Scientist: The target is HycA, the formate hydrogenlyase regulatory protein of Shigella flexneri.

Target sequence: MTIWEISEKADYIAQRHRRLQDQWHIYCNSLVQGITLSKARLHHAMSCAPDKELCFVLFEHFRIYVTLADGFNSHTIEYYVETKDGEDKQRIAQAQLSIDGMIDGKVNIRDREQVLEHYLEKIAGVYDSLYTAIENNVPVNLSQLVKGQSPAA

Starting nanobody, numbered sequentially along the chain: QLQLVESGGGLVQAGGSMRLSCAASGSDKKDRLGWHRQAPGKQRELVAAIFIEYTAYDDSVKGRFTISRDNTKNTVYLQMNSLKVEDTAVYYCAREDPETGEWGYWGQGTQVTVSS

A model of the two together, with the target as the first chain:
Amino acid sequence: MTIWEISEKADYIAQRHRRLQDQWHIYCNSLVQGITLSKARLHHAMSCAPDKELCFVLFEHFRIYVTLADGFNSHTIEYYVETKDGEDKQRIAQAQLSIDGMIDGKVNIRDREQVLEHYLEKIAGVYDSLYTAIENNVPVNLSQLVKGQSPAA
Amino acid sequence: QLQLVESGGGLVQAGGSMRLSCAASGSDKKDRLGWHRQAPGKQRELVAAIFIEYTAYDDSVKGRFTISRDNTKNTVYLQMNSLKVEDTAVYYCAREDPETGEWGYWGQGTQVTVSS
């Protein structure tokens, strides 16, 4: 392999990495704009550290994190929930971010309304679980929302 | 204590520009701040919001208005360009409650009047 062949590969790798990071930033902007401009009340407060991920507070008690999964060239968006007291994050959903700016092959990251709708579908289980617990007057249990559960014990 | 004081409003001709300021004393640099407006006979509506690096604009002002923040002065600005008569309203600075997500803290408002 010549130095010029290595250089061409390095340029390709760098360009694809930057393009993926750019698509992630566009998604984050669209999601924040969708939540901010929504006329429907979602009860999402923005008070978390956005440098590494988006974070939203729900009902003064829960946090939703939205992050691009760890690992070089990861195209997986992950959605987590935790209690505000900093208990372990639990992954509740995933989505795939393509290099051409599509989520799960159907949602354009530049369309803030589609991005918001897709996000709400991914976290809808949190609202369902909270609603059911309150309606039945029982403690909230979000553990059934976890993705990638181990085989049955 | 959080206090929100708007200034910079007044009369301007259509096509003109104006900059509003909001002194947000007592605010944290991570507070989500925004400008809302209320035209006569209409409900108050969000115009623009800023949260750290993220900005959002109502479609009616996108490309014409710019929200910005100077954390060293605890001040938020709304630069309004290409003003239209329909931009006439009382403009309010507001802060989101970081626990509930509601716009719970409001200034007194400043009048902006755009004449044809």
């Amino acid at each position: 392999m010549t130095i010029w062949e290595i250089s061409e590969k390095a340029d390709y790798i760098a360009q694809r990495h930057r393009r993926l990071q750019d698509q992630w930033h566009i998604y984050c902007n669209s999601l924040v704009q969708g939540i901010t401009l929504s006329k429907a009340r979602l009860h999402h407060a923005m008070s978390c550290a956005p440098d590494k991920e988006l974070c939203f507070v729900l009902f003064e008690h829960f946090r939703i994190y939205v992050t691009l999964a760890d690992g070089f060239n990861s195209h997986t968006i992950e959605y987590y929930v935790e209690t505000k007291d900093g208990e372990d994050k639990q992954r509740i959903a995933q989505a795939q971010l393509s290099i051409d700016g599509m989520i799960d092959g159907k949602v354009n990251i530049r369309d803030r309304e589609q991005v918001l709708e897709h996000y709400l579908e991914k976290i809808a289980g949190v609202y369902d679980s909270l609603y059911t617990a309150i309606e039945n007057n029982v403690p909230v249990n979000l553990s059934q929302l976890v993705k990638g559960q181990s085989p049955a014990a | 204590q959080l206090q929100l004081v708007e200034s910079g409003g007044g009369l301007v001709q259509a096509g003109g520009s104006m900059r509003l300021s909001c002194a947000a004393s007592g605010s944290d640099k991570k507070d989500r701040l925004g400008w809302h407006r209320q035209a006569p006979g209409k409900q108050r509506e969000l115009v623009a919001a800023i949260f750290i690096e993220y900005t959002a604009y109502d479609d009616s002002v996108k490309g014409r208005f710019t929200i910005s923040r100077d954390n060293t002065k605890n001040t938020v600005y709304l630069q309004m360009n290409s003003l239209k008569v329909e931009d006439t309203a009382v403009y309010y600075c507001a802060r989101e409650d970081p626990e509930t997500g509601e716009w719970g803290y409001w200034g007194q408002g400043t009048q902006v009047t755009v004449s044809s």

All structures and binding changes here are computational predictions, not observations.

What does R32I+F51L do?

Colleague: It is predicted to impair binding severely. In the starting binder, Arg32 in CDR1 hydrogen bonds to target Thr36, and both it and Phe51 in CDR2 rest against target Met46. The mutant cannot be placed reliably. Losing a polar contact and an aromatic ring together may be too much, but the blame cannot be divided. The starting design remains the template.

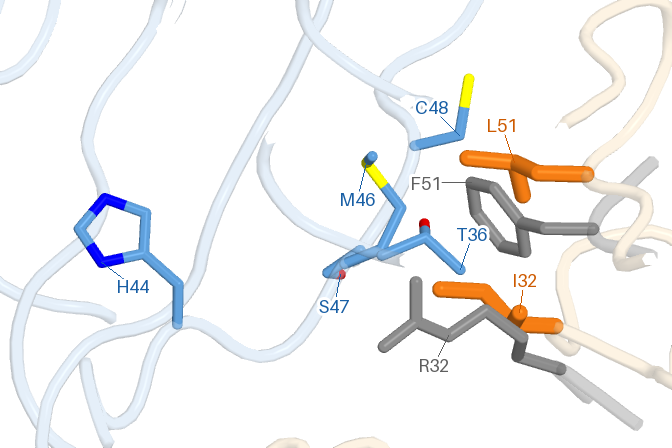
R32I+F51L, with old side chains gray, new ones orange and target residues, including Thr36 and Met46, blue. Here and below, any dashes link polar atoms that lie close in one sampled model; the text counts only contacts that most of the models share.

Scientist: What about I52V in CDR2?

Colleague: It is predicted to be harmless, with no gain. Valine is one carbon smaller but still reaches target Pro50, as isoleucine does. The template stays.

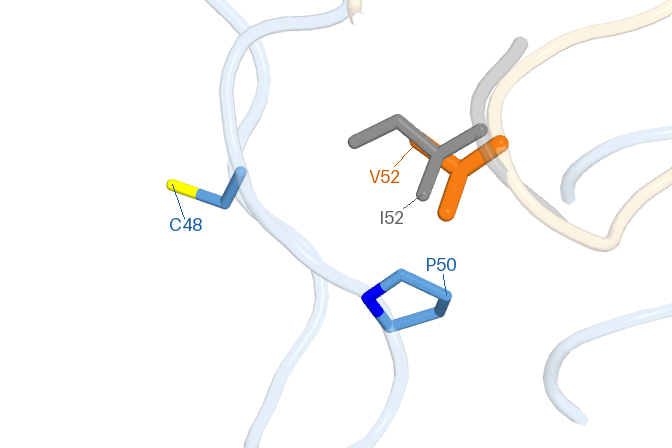
I52V beside target Cys48 and Pro50.

Scientist: And F51W+E96Q?

Colleague: The modelled interaction gets stronger, and this becomes the template. Where binder Phe51 contacts only target Met46, tryptophan also reaches target Val32 and Phe56 and hydrogen bonds to the Met46 backbone. Its larger ring and NH donor plausibly suit this hydrophobic patch. In CDR3, Gln96 keeps glutamate's hydrogen bond to the same backbone. This design alone cannot separate the two mutations.

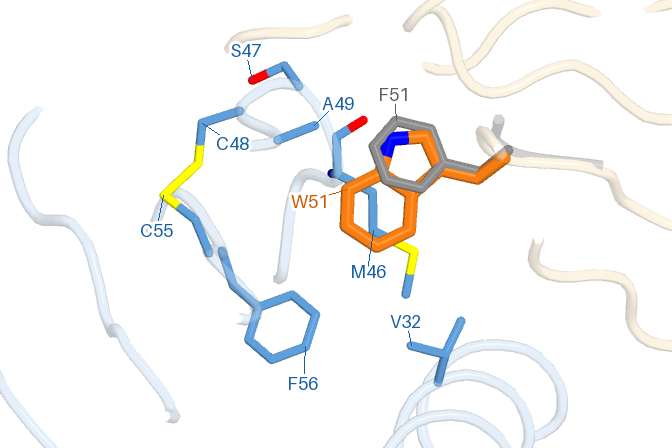
F51W among target Val32, Met46 and Phe56.

Scientist: How does K29P in CDR1 fare?

Colleague: Predicted binding is about the same. Neither lysine nor proline makes a lasting target contact here, which probably explains the indifference. The mutation is not kept.

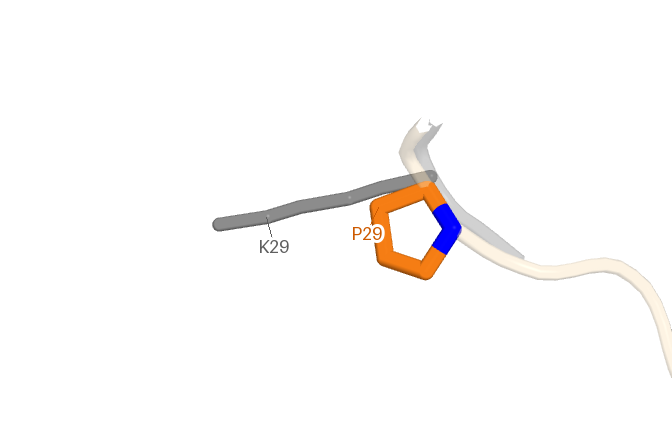
K29P, with no target residue near enough to draw.

Scientist: What happens with W51F+I52L?

Colleague: That pair is expected to hurt and is dropped. Binder Phe51 lies against target Met46, Ser47 and Cys48, giving up Val32, Phe56 and the backbone hydrogen bond. Binder residue 52 moves from target Ala49 to Cys48. The smaller ring may cover the patch less well, though leucine could also contribute.

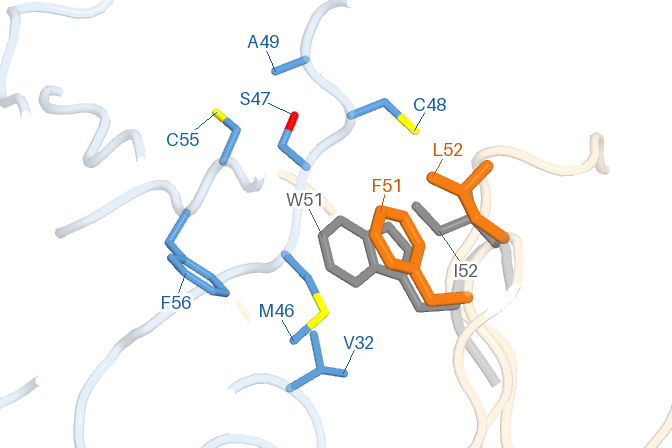
W51F+I52L near target Val32, Met46, Cys48 and Phe56.

Scientist: And W51I+E99H?

Colleague: This is computed to be unfavorable, so the template holds. Of tryptophan's target partners, isoleucine retains only Met46, without the hydrogen bond. In CDR3, Glu99 has a backbone-to-backbone hydrogen bond with target Glu60, whereas histidine only grazes that area. Either loss could matter.

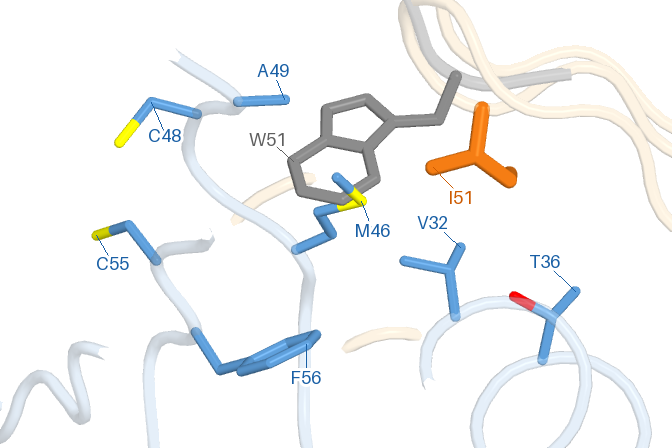
W51I near target Val32, Met46 and Phe56.

Scientist: What does Y54F in CDR2 do?

Colleague: The modelled interaction gets weaker, and tyrosine stays. Both rings sit against target Cys28, Asn29, Val32 and Leu54, so the local contacts don't explain why the hydroxyl matters. Elsewhere, binder Glu102 loses its salt bridge to target Arg41, a possible indirect cost.

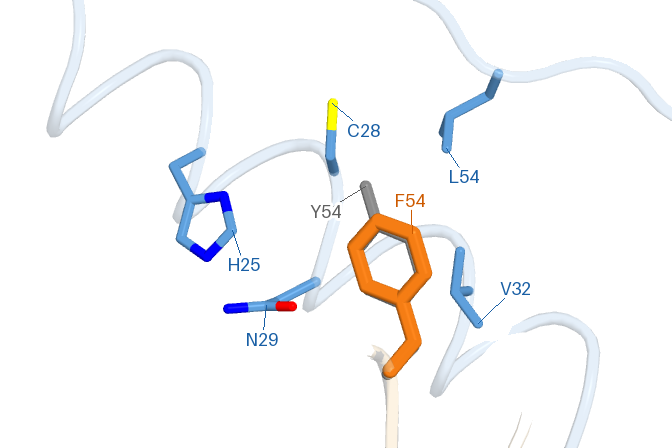
Y54F beside target Cys28, Asn29, Val32 and Leu54.

Scientist: What about W51F alone?

Colleague: It is predicted to be harmful. Phenylalanine touches target Met46 and Ser47 but loses Val32, Phe56 and the hydrogen bond to Met46. Because binder Gln96 is unchanged, this isolates the benefit of tryptophan, although it doesn't separate ring size from hydrogen bonding. The template keeps Trp51.

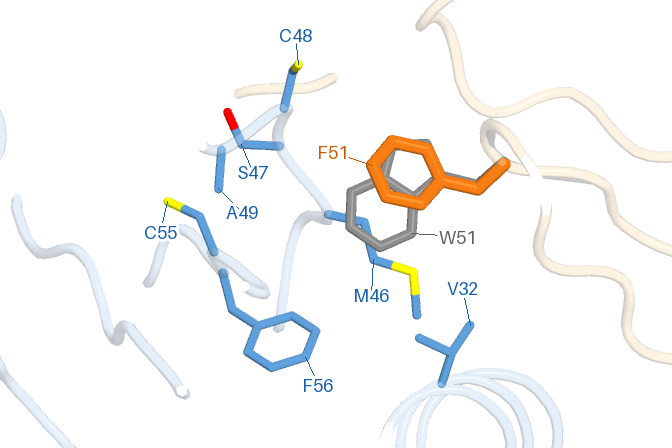
W51F among target Val32, Met46, Ser47 and Phe56.

Scientist: How about W51Y+D58F+E99W?

Colleague: It is expected to hurt badly and is discarded. It replaces binder Trp51, adds a ring at CDR2 position 58, which only brushes target Leu37, and puts a bulky side chain beside target Glu60. No dependable binding arrangement emerges, so there are no new contacts to show which change is responsible.

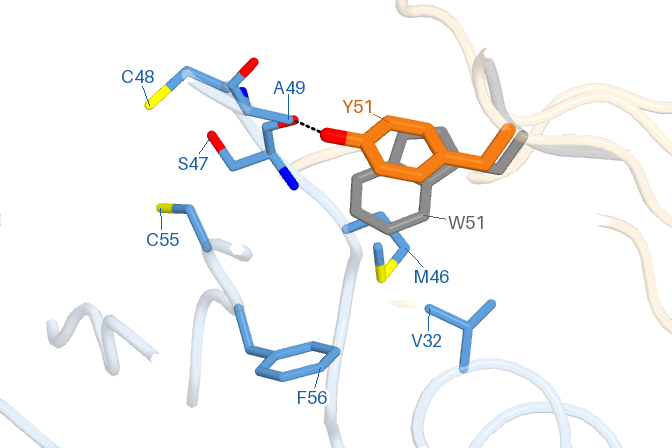
W51Y near target Val32, Met46 and Phe56.

Scientist: And E99D?

Colleague: It is computed to be roughly neutral and is not adopted. Aspartate still contacts target Glu60, but the backbone hydrogen bond goes and the two negative charges sit close together. Swapping one acid for another leaves the charge unchanged, which may be why little changes overall.

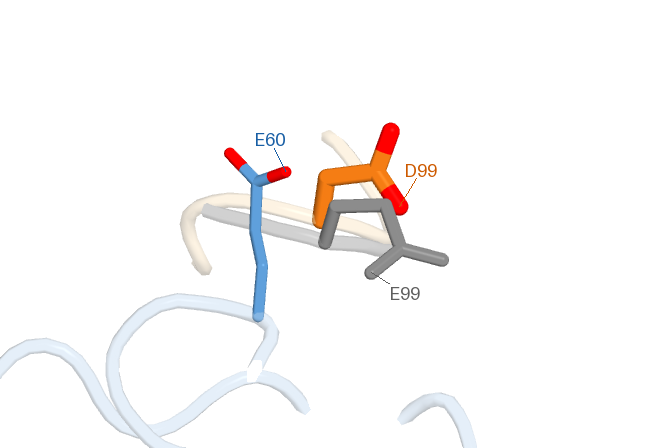
E99D beside target Glu60.

Scientist: What comes of R32W+W51F+Q96E?

Colleague: The modelled interaction gets much weaker, leaving the template unchanged. Binder Trp32 lies against target Thr36, Ala45 and Met46 but lacks arginine's hydrogen bond to Thr36. Binder positions 51 and 96 both lose their hydrogen bonds to the target Met46 backbone. Added bulk apparently cannot make up for these combined losses.

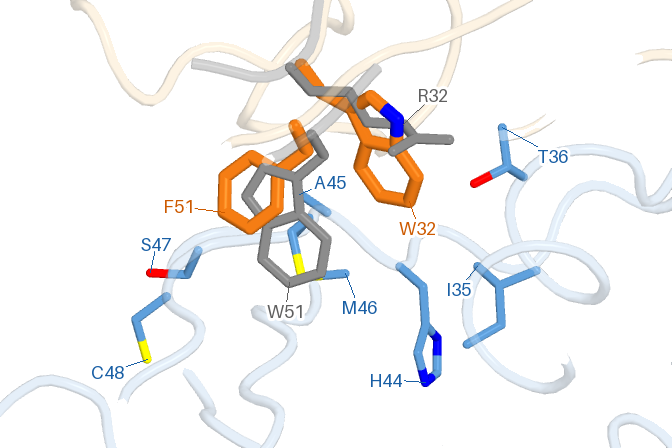
R32W+W51F near target Thr36, Ala45 and Met46.

Scientist: What about T100V in CDR3?

Colleague: It is expected neither to help nor to hurt. Valine is shaped like threonine and also contacts target Glu60, suggesting that the hydroxyl is dispensable. The template retains Thr100.

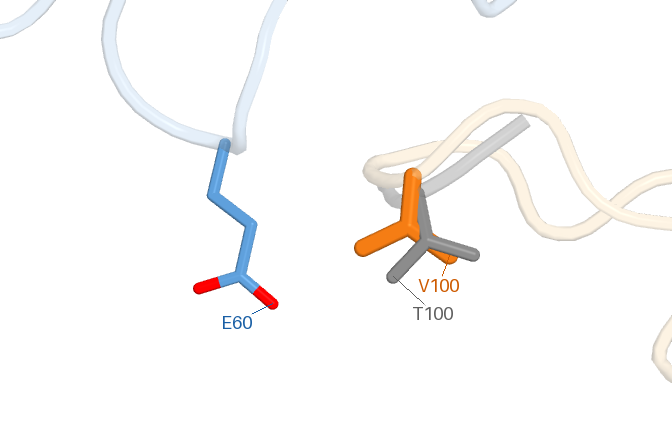
T100V beside target Glu60.

Scientist: And W51F+I52G?

Colleague: This is predicted to impair binding greatly and is set aside. Binder Phe51 keeps target Val32 and Met46 but loses Phe56 and the hydrogen bond, while glycine gives up isoleucine's contact with target Ala49. The drop exceeds that of W51F alone, so binder position 52 probably needs a side chain, for contact or to restrain the loop.

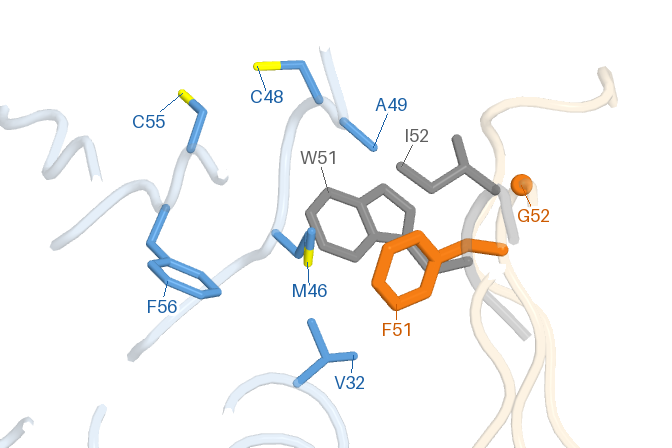
W51F+I52G near target Val32, Met46, Ala49 and Phe56.

Scientist: What does Q96L+G101Y in CDR3 do?

Colleague: It is computed to be unfavorable and is not carried forward. Leucine lacks glutamine's hydrogen bond to target Met46 and finds no steady partner. Binder Gly101 only skims the surface, whereas tyrosine lies along target Arg41 through His44, with a backbone hydrogen bond to Arg41. The binder shifts, however, and its Arg32 loses target Thr36. The new contacts may come at the expense of existing ones.

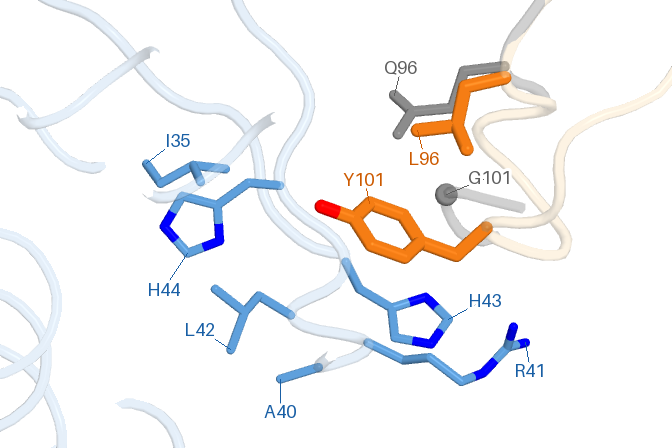
Q96L+G101Y near target Arg41, Leu42, His43 and His44, with the old binder overlaid on the new pose.

Scientist: How does Q96S fare?

Colleague: It is predicted to improve binding and joins the template. The contacts don't explain why: serine loses the hydrogen bond to target Met46 and makes no steady contact of its own. Binder Glu99 also loses its backbone bond to target Glu60. Perhaps a smaller residue lets CDR3 settle more comfortably.

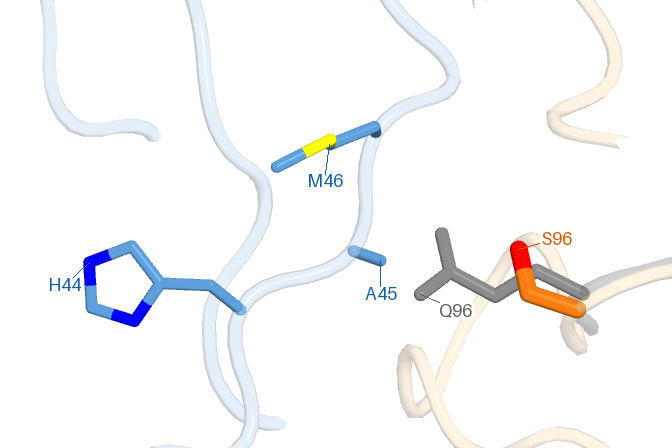
Q96S near target His44, Ala45 and Met46.

Scientist: And G101Y on that template?

Colleague: It is expected to hurt, so glycine stays. Tyrosine again adds contacts, with target Arg41, His43 and His44, including a hydrogen bond to Arg41. Again binder Arg32 loses its hydrogen bond to target Thr36. A large ring here seems to disturb the neighboring interface, or the loop may need glycine's flexibility.

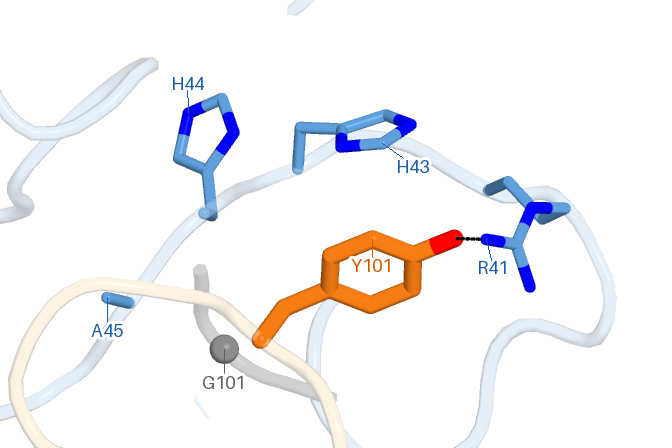
G101Y beside target Arg41, His43 and His44.

Scientist: What about K30T+Y57H+E99N?

Colleague: The modelled interaction hardly changes, and the template stands. In CDR1, threonine loosens Lys30's contact with target Ala49. In CDR2, His57 only brushes target Leu37, as tyrosine does. Binder Asn99 stays against target Glu60 without the like charge. A small loss and a small gain may cancel.

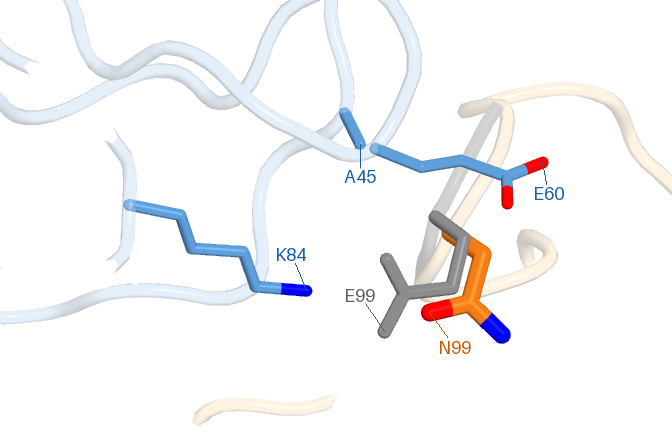
E99N near target Ala45, Glu60 and Lys84.

Scientist: And R32H+Y57H+E99N?

Colleague: This is predicted to be slightly helpful and becomes the template. Binder His32 preserves arginine's hydrogen bond to target Thr36 and its contact with Met46, and also nestles against Thr36. Binder His57 remains peripheral, and Asn99 again removes the like charge. Compared with the previous design, the edge could come from gaining His32 or from keeping Lys30.

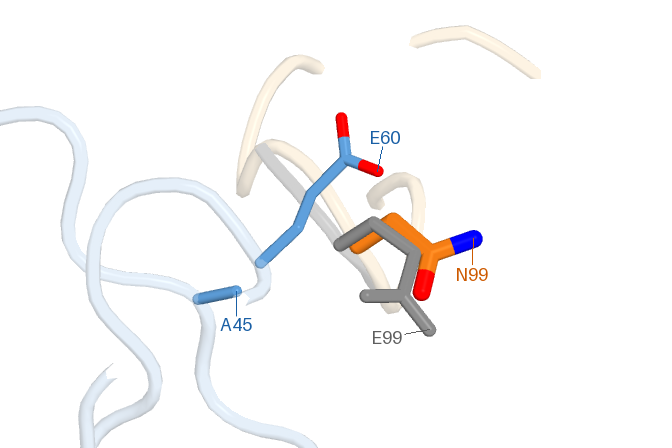
E99N near target Ala45 and Glu60.

Scientist: Which design is best overall?

Colleague: That one, carrying R32H+F51W+Y57H+E96S+E99N relative to the start. It is predicted to bind far better than the starting nanobody, with a confidently modelled interface.

Final sequence: QLQLVESGGGLVQAGGSMRLSCAASGSDKKDHLGWHRQAPGKQRELVAAIWIEYTAHDDSVKGRFTISRDNTKNTVYLQMNSLKVEDTAVYYCARSDPNTGEWGYWGQGTQVTVSS

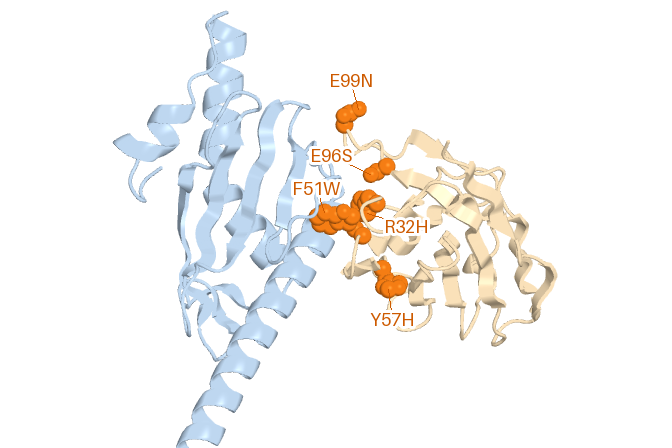
The final complex, with the target pale blue, the binder pale orange and side chains that differ from the start as orange spheres.

Scientist: So what does HycA want from a binder?

Colleague: The predictions favor tryptophan at binder position 51, spanning target Val32, Met46 and Phe56 and hydrogen bonding to the Met46 backbone. Beside it, they favor an aliphatic side chain at 52 and tyrosine at 54. At binder position 32, histidine or arginine supplies a hydrogen bond to target Thr36. In CDR3, serine is preferred to glutamine at 96 and glycine to tyrosine at 101. Neutral Asn99 fits beside target Glu60, though its own benefit is not isolated.

Around this core, binder Leu46 and Ala56 cover target Thr36 and Leu37, and binder Asp59 and Glu102 form salt bridges with target Arg112 and Arg41, respectively. No mutation tests these four binder positions.

The predictions argue against shrinking binder Trp51, stripping the side chain from position 52, removing the Tyr54 hydroxyl, or adding bulk that gains contacts while sacrificing the hydrogen bond to target Thr36.